# Side-chain changes in a minibinder against a DUF7661 domain-containing protein

The target was a bacterial DUF7661 domain-containing protein.

Target sequence: MEKYRFNVFGRIIAIERAQAQWRCFNVGADGKRAPALLAIPCDVTHAELAQYLYDIYHESAAASDQDIFEITPGTTNPSPRSSS

Starting minibinder sequence: SEEARTRRQIADVLRAMEEQIGRFRRFLAAAAGGLLPENVRRRGYTVERQRRIFRVQMEQATRTLISLLRALQ

Predicted structure:
Amino acid sequence: MEKYRFNVFGRIIAIERAQAQWRCFNVGADGKRAPALLAIPCDVTHAELAQYLYDIYHESAAASDQDIFEITPGTTNPSPRSSS
Amino acid sequence: SEEARTRRQIADVLRAMEEQIGRFRRFLAAAAGGLLPENVRRRGYTVERQRRIFRVQMEQATRTLISLLRALQ
């Protein structure tokens, strides 16, 4: 099962590929996941996910300093090492 | 109660649908008036893409609503 995470203008969305279907979750600041009301057609590829998220959330671009990008496992976010 | 939880879930889905409707209507109005911002045009947004996305989101939301309404029975 392929698991991906995206920063979407400051929010974290987890996207998983299982059985040729995409499943999406909102990831809260506490790390808890809740199902996202976000549908991704099965023919959207991993490489296309960032663009698909832009197509949905494009209005947020004007209100945010942040962008949409995939969070890779080796990328250190400024906060992930904090114990508090 | 289960009924109260289901009603809250229905309200959440309806709110999400309203948000998608609003986004699509604002996009269509801007596109029709030639007022799409350059950063939106640069990202390749088209009426066709936005219509497809809107349809996909509404179809999923509708299926979720039907399931929740059955749970109220």
């Amino acid at each position: 099962m392929e698991k991906y995470r995206f920063n979407v203008f400051g929010r974290i969305i987890a996207i998983e590929r299982a059985q040729a279907q995409w499943r999406c979750f909102n990831v809260g600041a506490d790390g808890k996941r809740a199902p996202a009301l976000l549908a991704i057609p099965c023919d959207v590829t991993h490489a296309e996910l960032a663009q698909y998220l832009y197509d949905i959330y494009h209005e947020s671009a004007a209100a945010s300093d942040q962008d949409i990008f995939e969070i890779t496992p080796g990328t250190t976010n400024p906060s992930p090492r904090s114990s508090s | 109660s289960e009924e109260a939880r289901t009603r809250r879930q229905i309200a959440d889905v309806l709110r999400a649908m309203e948000e998608q409707i609003g986004r699509f209507r604002r996009f269509l109005a801007a596109a029709a008036g030639g007022l799409l911002p350059e950063n939106v045009r640069r990202r390749g947004y088209t009426v066709e893409r936005q219509r497809r996305i809107f349809r996909v989101q509404m179809e999923q939301a509708t299926r979720t609503l039907i399931s929740l309404l059955r749970a109220l029975q």

All structures and binding effects described here were computed, and none was measured.

## 1. Isoleucine 53 to tyrosine

The variant with isoleucine 53 changed to tyrosine, in the binder's third helix, was predicted to bind less tightly than the starting design. Ile53 had rested against the target's Asp55 and Ile56, whereas the tyrosine could not be placed reliably. A compact aliphatic side chain may suit this spot better than a large ring, though the uncertain structure could not show why. The starting sequence remained the working design.

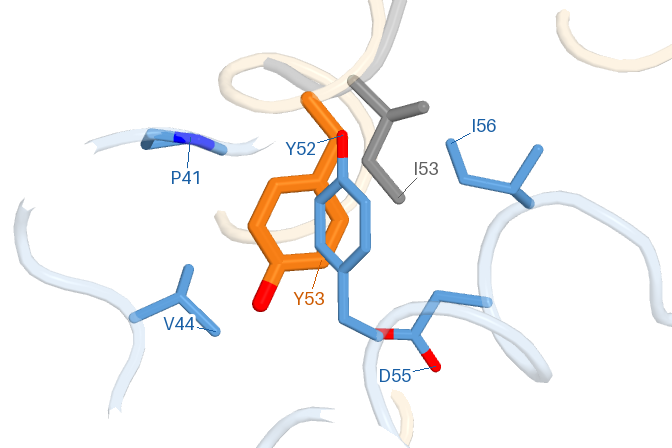
Isoleucine 53 (gray) to tyrosine (orange), with the target's Pro41, Val44, Tyr52, Asp55 and Ile56 in blue. Dashes in these pictures mark polar contacts in a single prediction; a bond that most other predictions lack is treated as absent in the text.

## 2. Glutamine 60 to phenylalanine

The third helix was altered by mutating glutamine 60 to phenylalanine, and the predicted grip on the target tightened greatly. Gln60 had leaned only on the target's Ala39, while Phe60 lay across Leu37, Leu38 and Ala39. These loop residues have nonpolar side chains that offer little to an amide, and a broad aromatic face probably covered them more effectively. Phe60 entered the working design.

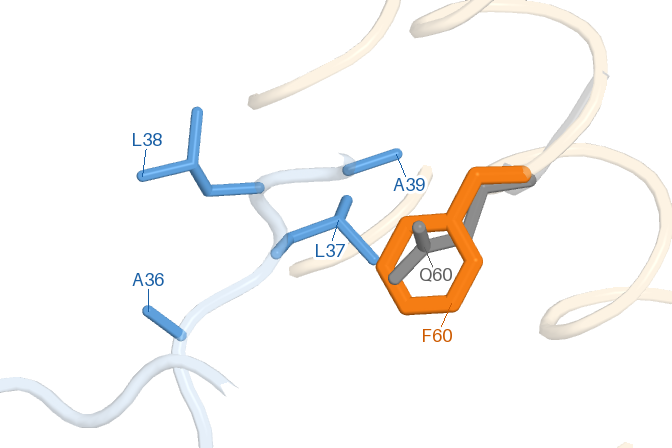
Glutamine 60 to phenylalanine, beside the target's Ala36, Leu37, Leu38 and Ala39.

## 3. Glutamine 50 to leucine

With glutamine 50 changed to leucine in the third helix, the binder was predicted to grip the target far worse. Gln50 had formed a hydrogen bond to the backbone of the target's Asp55. Leucine's side chain cannot make that bond, and it found no lasting contact in exchange. A hydrogen bond from the binder's Tyr45 to the target's Gln51 also disappeared, suggesting that the glutamine helped seat its neighbours. Gln50 was kept.

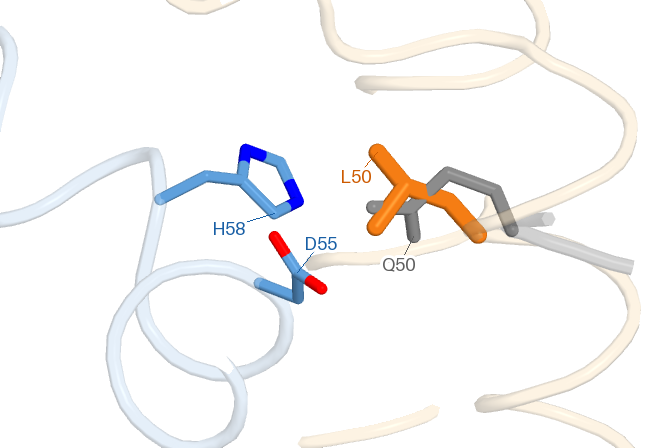
Glutamine 50 to leucine, near the target's Asp55 and His58.

## 4. Threonine 64 to lysine

Mutating threonine 64 to lysine, further along the third helix, left predicted binding on par with the working design. Thr64 had only grazed the target's Leu37, and the lysine settled against it more fully. Lysine's long hydrocarbon stem can make nonpolar contacts, but the extra packing brought no evident benefit, and the mutation was not carried forward.

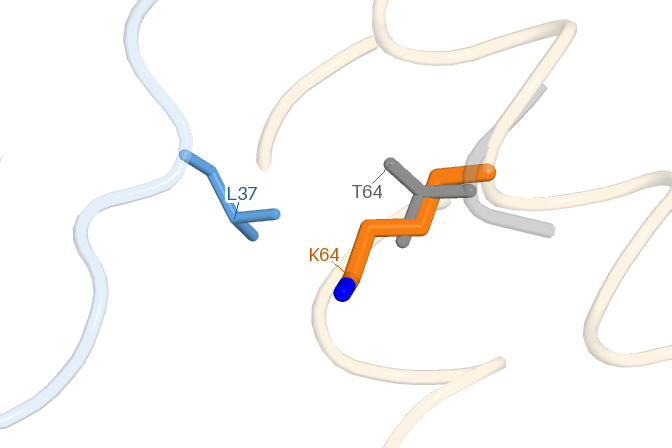
Threonine 64 to lysine, next to the target's Leu37.

## 5. Glutamine 20 to lysine and arginine 26 to leucine

A variant combining glutamine 20 to lysine with arginine 26 to leucine, both in the first helix, was computed to bind less tightly than the working design. Position 20 merely traded a glancing contact with the target's Ile56 for one with Leu37. Arg26 had formed a salt bridge with the target's Glu59, while Leu26 had no stable partner.

The target's Leu37 also lost its packing against the binder's Val13 and Ala16 and met the binder's Ala61 instead. The broken charge pair was a plausible cause of the decline, but neither mutation was tested alone. Both were dropped.

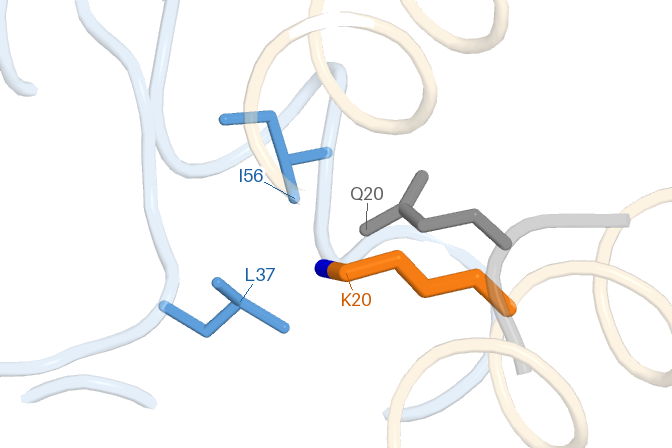
Glutamine 20 to lysine, with the target's Leu37 and Ile56.

## 6. Tyrosine 45 to valine

Tyrosine 45, in the loop between the binder's second and third helices, was changed to valine. The modelled grip became much tighter. Tyr45 had hydrogen-bonded to the target's Gln51 and Asp55 and packed against both, as well as Tyr54. Val45 retained only the Tyr54 contact, while the binder's Arg43 gained a backbone hydrogen bond with the target's Gln51.

The smaller residue may have let this stretch of the binder settle more comfortably against the target helix. A side chain with many contacts is therefore not always the best occupant of its site. Val45 joined the working design.

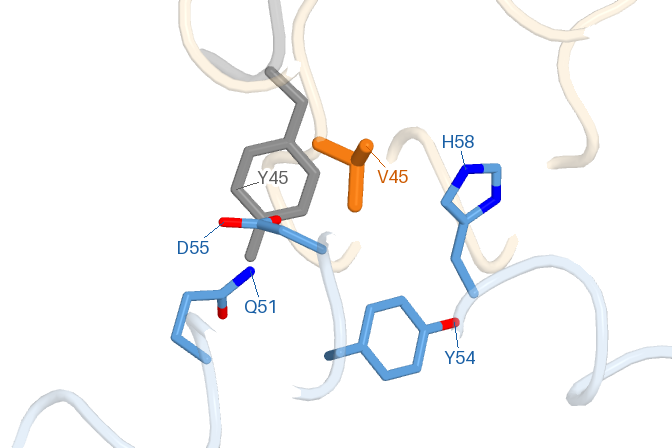
Tyrosine 45 to valine, among the target's Gln51, Tyr54, Asp55 and His58.

## 7. Arginine 23 to valine and arginine 43 to valine

With arginine 23 to valine in the first helix and arginine 43 to valine in the second, the binder was expected to grip about as well as before. Arg23 had packed against the target's Ile56 and hydrogen-bonded to its backbone, whereas Val23 lay against His58 and Glu59. Val43 stayed on the target's Tyr54 but lost the backbone hydrogen bond with Gln51 and the salt bridge with Asp67.

Meanwhile, the binder's Arg49 and Arg52 gained packing against the target's Asp55 and Pro41, respectively, which may have offset the polar losses. The working design was unchanged.

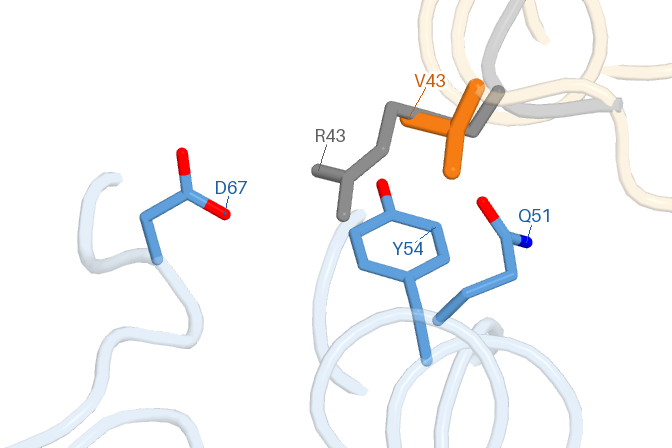
Arginine 43 to valine, near the target's Gln51, Tyr54 and Asp67.

## 8. Arginine 23 to tyrosine and phenylalanine 60 to leucine

Pairing arginine 23 to tyrosine with phenylalanine 60 to leucine gave a far looser predicted complex. Tyr23 gave up the arginine's hold on the target's Ile56, hydrogen-bonding to His58 and packing against His58 and Glu59. Leu60 still reached the target's Leu37, Leu38 and Ala39, so the contacts alone did not explain so large a loss.

Leucine may have covered that loop less fully than a flat ring, although the tyrosine could also have been responsible. Neither mutation was retained.

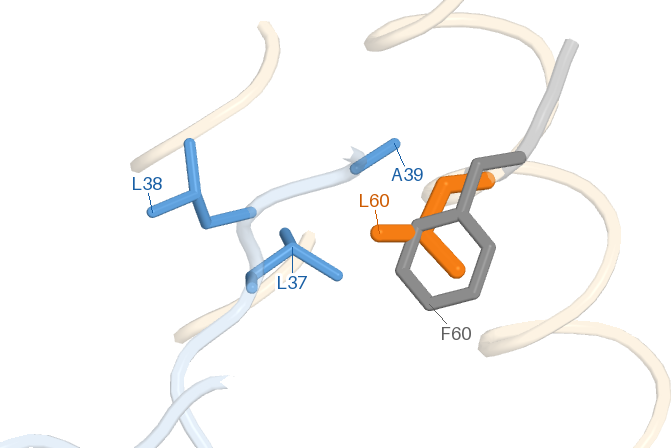
Phenylalanine 60 to leucine, against the target's Leu37, Leu38 and Ala39.

## 9. Arginine 43 to lysine and alanine 61 to leucine

The variant carrying arginine 43 to lysine and alanine 61 to leucine was predicted to bind more tightly than the working design. Lys43 reproduced the arginine's interactions with the target: the backbone hydrogen bond with Gln51, packing against Tyr54 and the salt bridge with Asp67. In the binder's third helix, Ala61 had made no persistent contact, but the longer Leu61 reached the target's Leu37.

Added nonpolar packing beside the binder's Phe60 was a reasonable explanation, though this variant by itself could not separate the mutations. Both were carried forward.

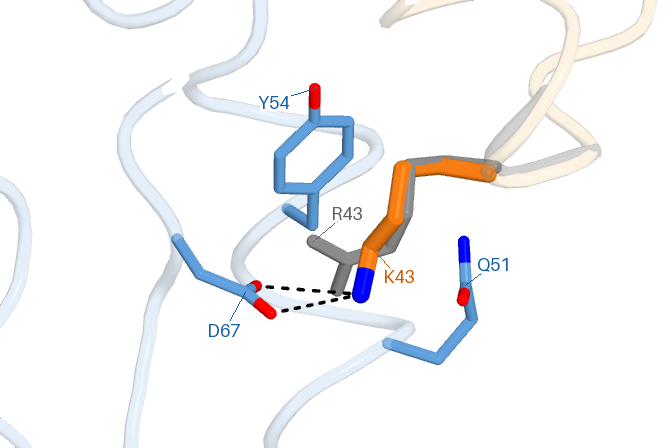
Arginine 43 to lysine, with the target's Gln51, Tyr54 and Asp67.

## 10. Asparagine 39 to glutamate

The second helix was altered by changing asparagine 39 to glutamate, and the computed grip stayed much as it was. Asn39 had rested on the target's Asp65, while Glu39 only brushed Tyr54. The salt bridge between the binder's Lys43 and the target's Asp67 was also lost. A carboxylate would be an unlikely partner for this acidic loop, but the contacts it displaced apparently mattered little. Asn39 stayed.

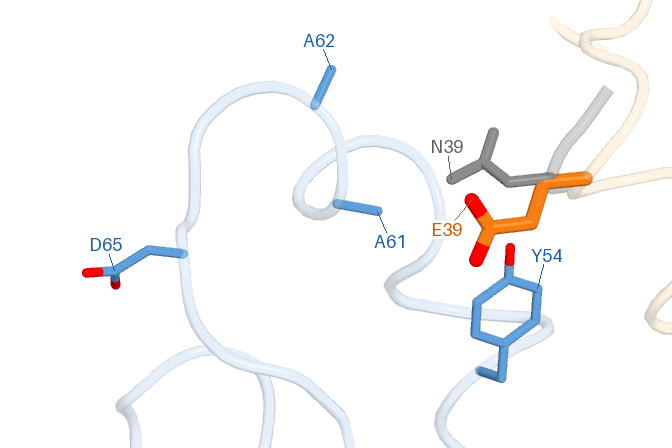
Asparagine 39 to glutamate, near the target's Tyr54, Ala61, Ala62 and Asp65.

## 11. Arginine 49 to glutamine and isoleucine 53 to tyrosine

With arginine 49 to glutamine and isoleucine 53 to tyrosine, both in the third helix, the binder's predicted hold was far worse. Arg49 had formed a salt bridge with the target's Asp55, and the neutral glutamine made no sustained contact. Tyr53 packed against the target's Tyr52, Asp55 and Ile56, just as isoleucine had, and the binder's Gln57 gained contact with Ile56.

Tyrosine at position 53 had already fared poorly in the first variant, so a less suitable shape and the missing charge may both have contributed. The pair was discarded.

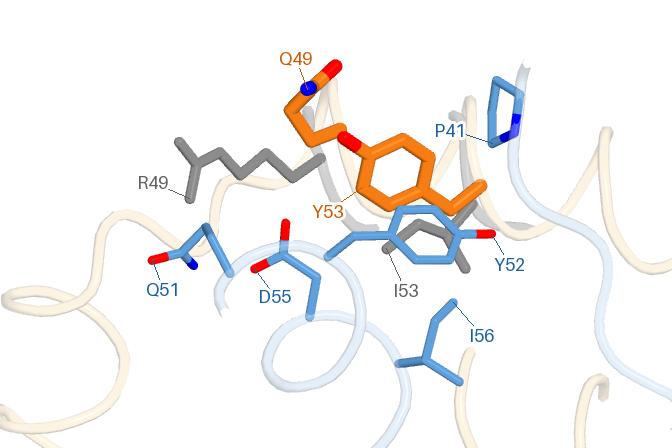
Isoleucine 53 to tyrosine and arginine 49 to glutamine, with the target's Pro41, Gln51, Tyr52, Asp55 and Ile56.

## 12. Lysine 43 to arginine

Returning lysine 43 to arginine left the expected affinity level with that of the working design. Arg43 kept the backbone hydrogen bond with the target's Gln51 and the packing against Tyr54, although the Asp67 salt bridge was absent here.

Because the binder's Leu61 was still present, this variant separated the mutations of variant 9 and pointed to the leucine as the source of that gain. The working design kept Lys43.

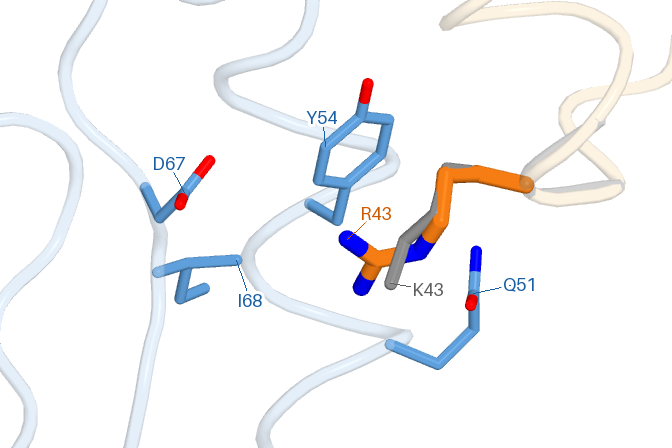
Lysine 43 to arginine, beside the target's Gln51, Tyr54, Asp67 and Ile68.

## 13. Glutamine 9 to glutamate

The glutamine 9 to glutamate variant was modelled as binding about as tightly as the working design. Neither side chain at this first-helix position engaged the target consistently, so the added negative charge probably had little there to attract or repel. The mutation was not adopted.

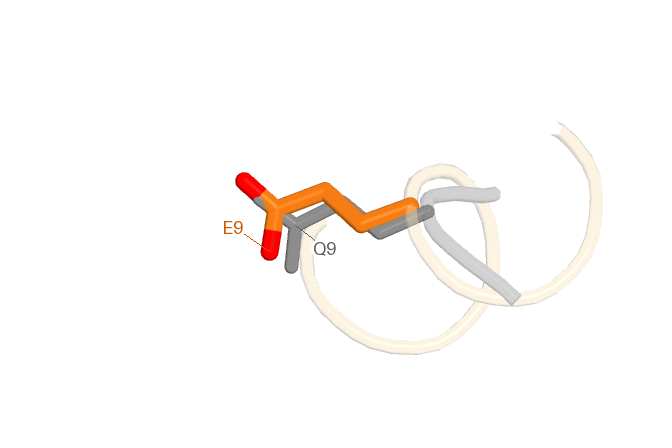
Glutamine 9 to glutamate, with no target residue near enough to be drawn.

## 14. Arginine 52 to glutamate

Arginine 52 in the binder's third helix was mutated to glutamate, which loosened the predicted grip. Arg52 had lain against the target's Pro41 and formed a salt bridge with Asp43. Glu52 kept neither interaction, and the hydrogen bond from the binder's Gln57 to the target's Tyr52 vanished too. Reversing the charge beside an aspartate probably turned attraction into repulsion. Arg52 was retained.

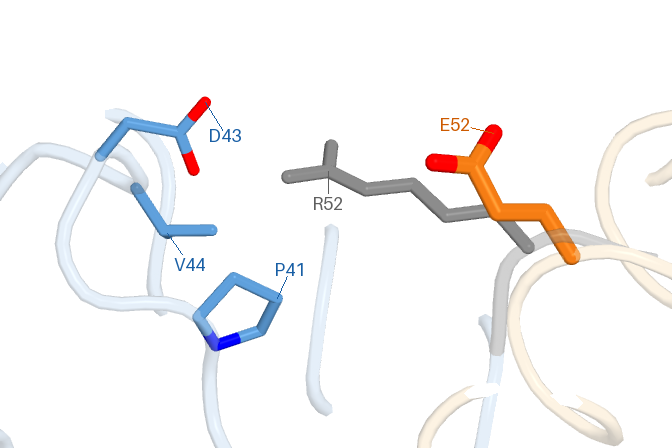
Arginine 52 to glutamate, near the target's Pro41, Asp43 and Val44.

## 15. Aspartate 12 to methionine and asparagine 39 to glutamine

With aspartate 12 to methionine in the first helix and asparagine 39 to glutamine in the second, the computed grip was about the same. Met12 only skimmed the target's Leu37, as the aspartate had, so its greater hydrophobicity apparently went unused. Gln39 exchanged packing against the target's Asp65 for faint contacts with the target's Tyr54 and Ala61. Neither mutation was kept.

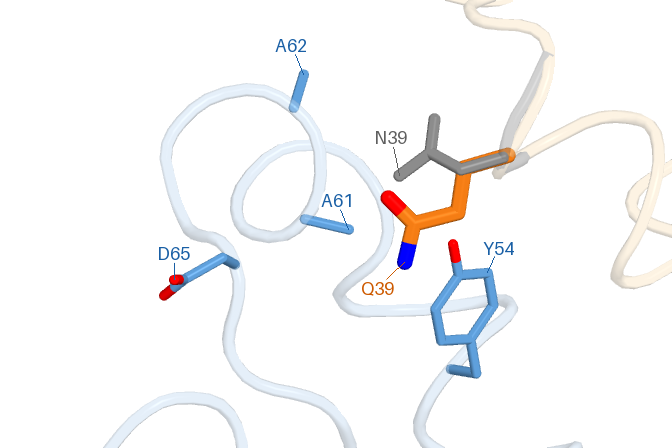
Asparagine 39 to glutamine, with the target's Tyr54, Ala61, Ala62 and Asp65.

## 16. Asparagine 39 to arginine and phenylalanine 60 to isoleucine

Combining asparagine 39 to arginine with phenylalanine 60 to isoleucine made predicted binding much weaker. Arg39 left the target's Asp65, packed against its Ala61 and hydrogen-bonded to the target backbone at Ala61, Ser64 and Gln66. Ile60 touched only the target's Ala39, giving up Leu37 and Leu38, and the binder's Val13 also lost Leu37.

The new hydrogen bonds apparently could not make up for the uncovered nonpolar loop. That reading agreed with variant 8, although Phe60 was never replaced on its own. Both mutations were set aside.

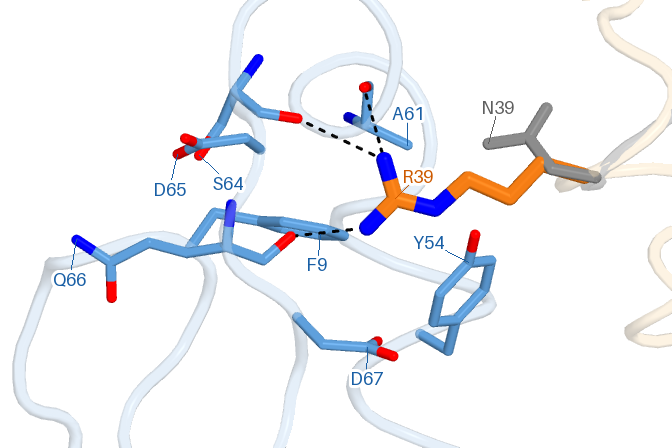
Asparagine 39 to arginine, among the target's Tyr54, Ala61, Ser64, Asp65, Gln66 and Asp67.

## The final design and what the predictions favored

The best design overall was variant 9, predicted to bind far more tightly than the start. It carried arginine 43 to lysine, tyrosine 45 to valine, glutamine 60 to phenylalanine and alanine 61 to leucine.

Final sequence: SEEARTRRQIADVLRAMEEQIGRFRRFLAAAAGGLLPENVRRKGVTVERQRRIFRVQMEFLTRTLISLLRALQ

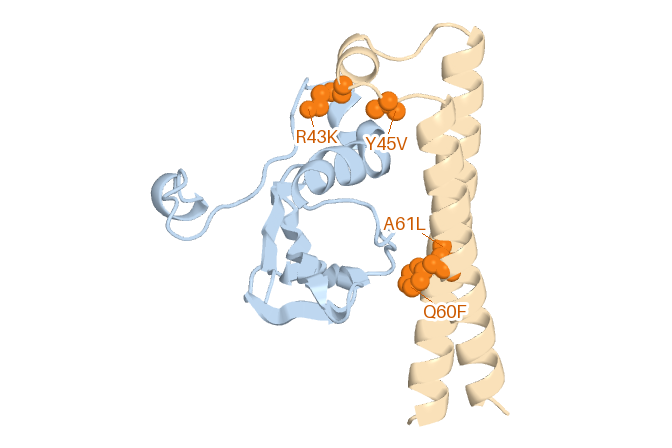
The whole final complex, with the target in pale blue, the binder in pale orange and the side chains that differ from the start as orange spheres.

The predictions favored nonpolar cover for the target's loop from Leu37 to Ala39, supplied by an aromatic ring at binder position 60 and a leucine at 61. Against the target helix bearing Tyr54, Asp55 and Ile56, they favored the binder's compact Val45 and Ile53, along with Gln50 to hydrogen-bond to the backbone. They also favored positive charge opposite several of the target's acidic residues, most clearly binder Arg52 with Asp43. The support for binder Arg26 with Glu59 and binder Arg49 with Asp55 came only from paired mutations.

Binder positions 9, 12, 39, 43 and 64 each accepted a substitution with little predicted effect. The changes to avoid, according to the predictions, were tyrosine at 45 or 53, a nonpolar leucine at 50, a negative charge at 52 and, probably, a smaller aliphatic side chain in place of the ring at 60.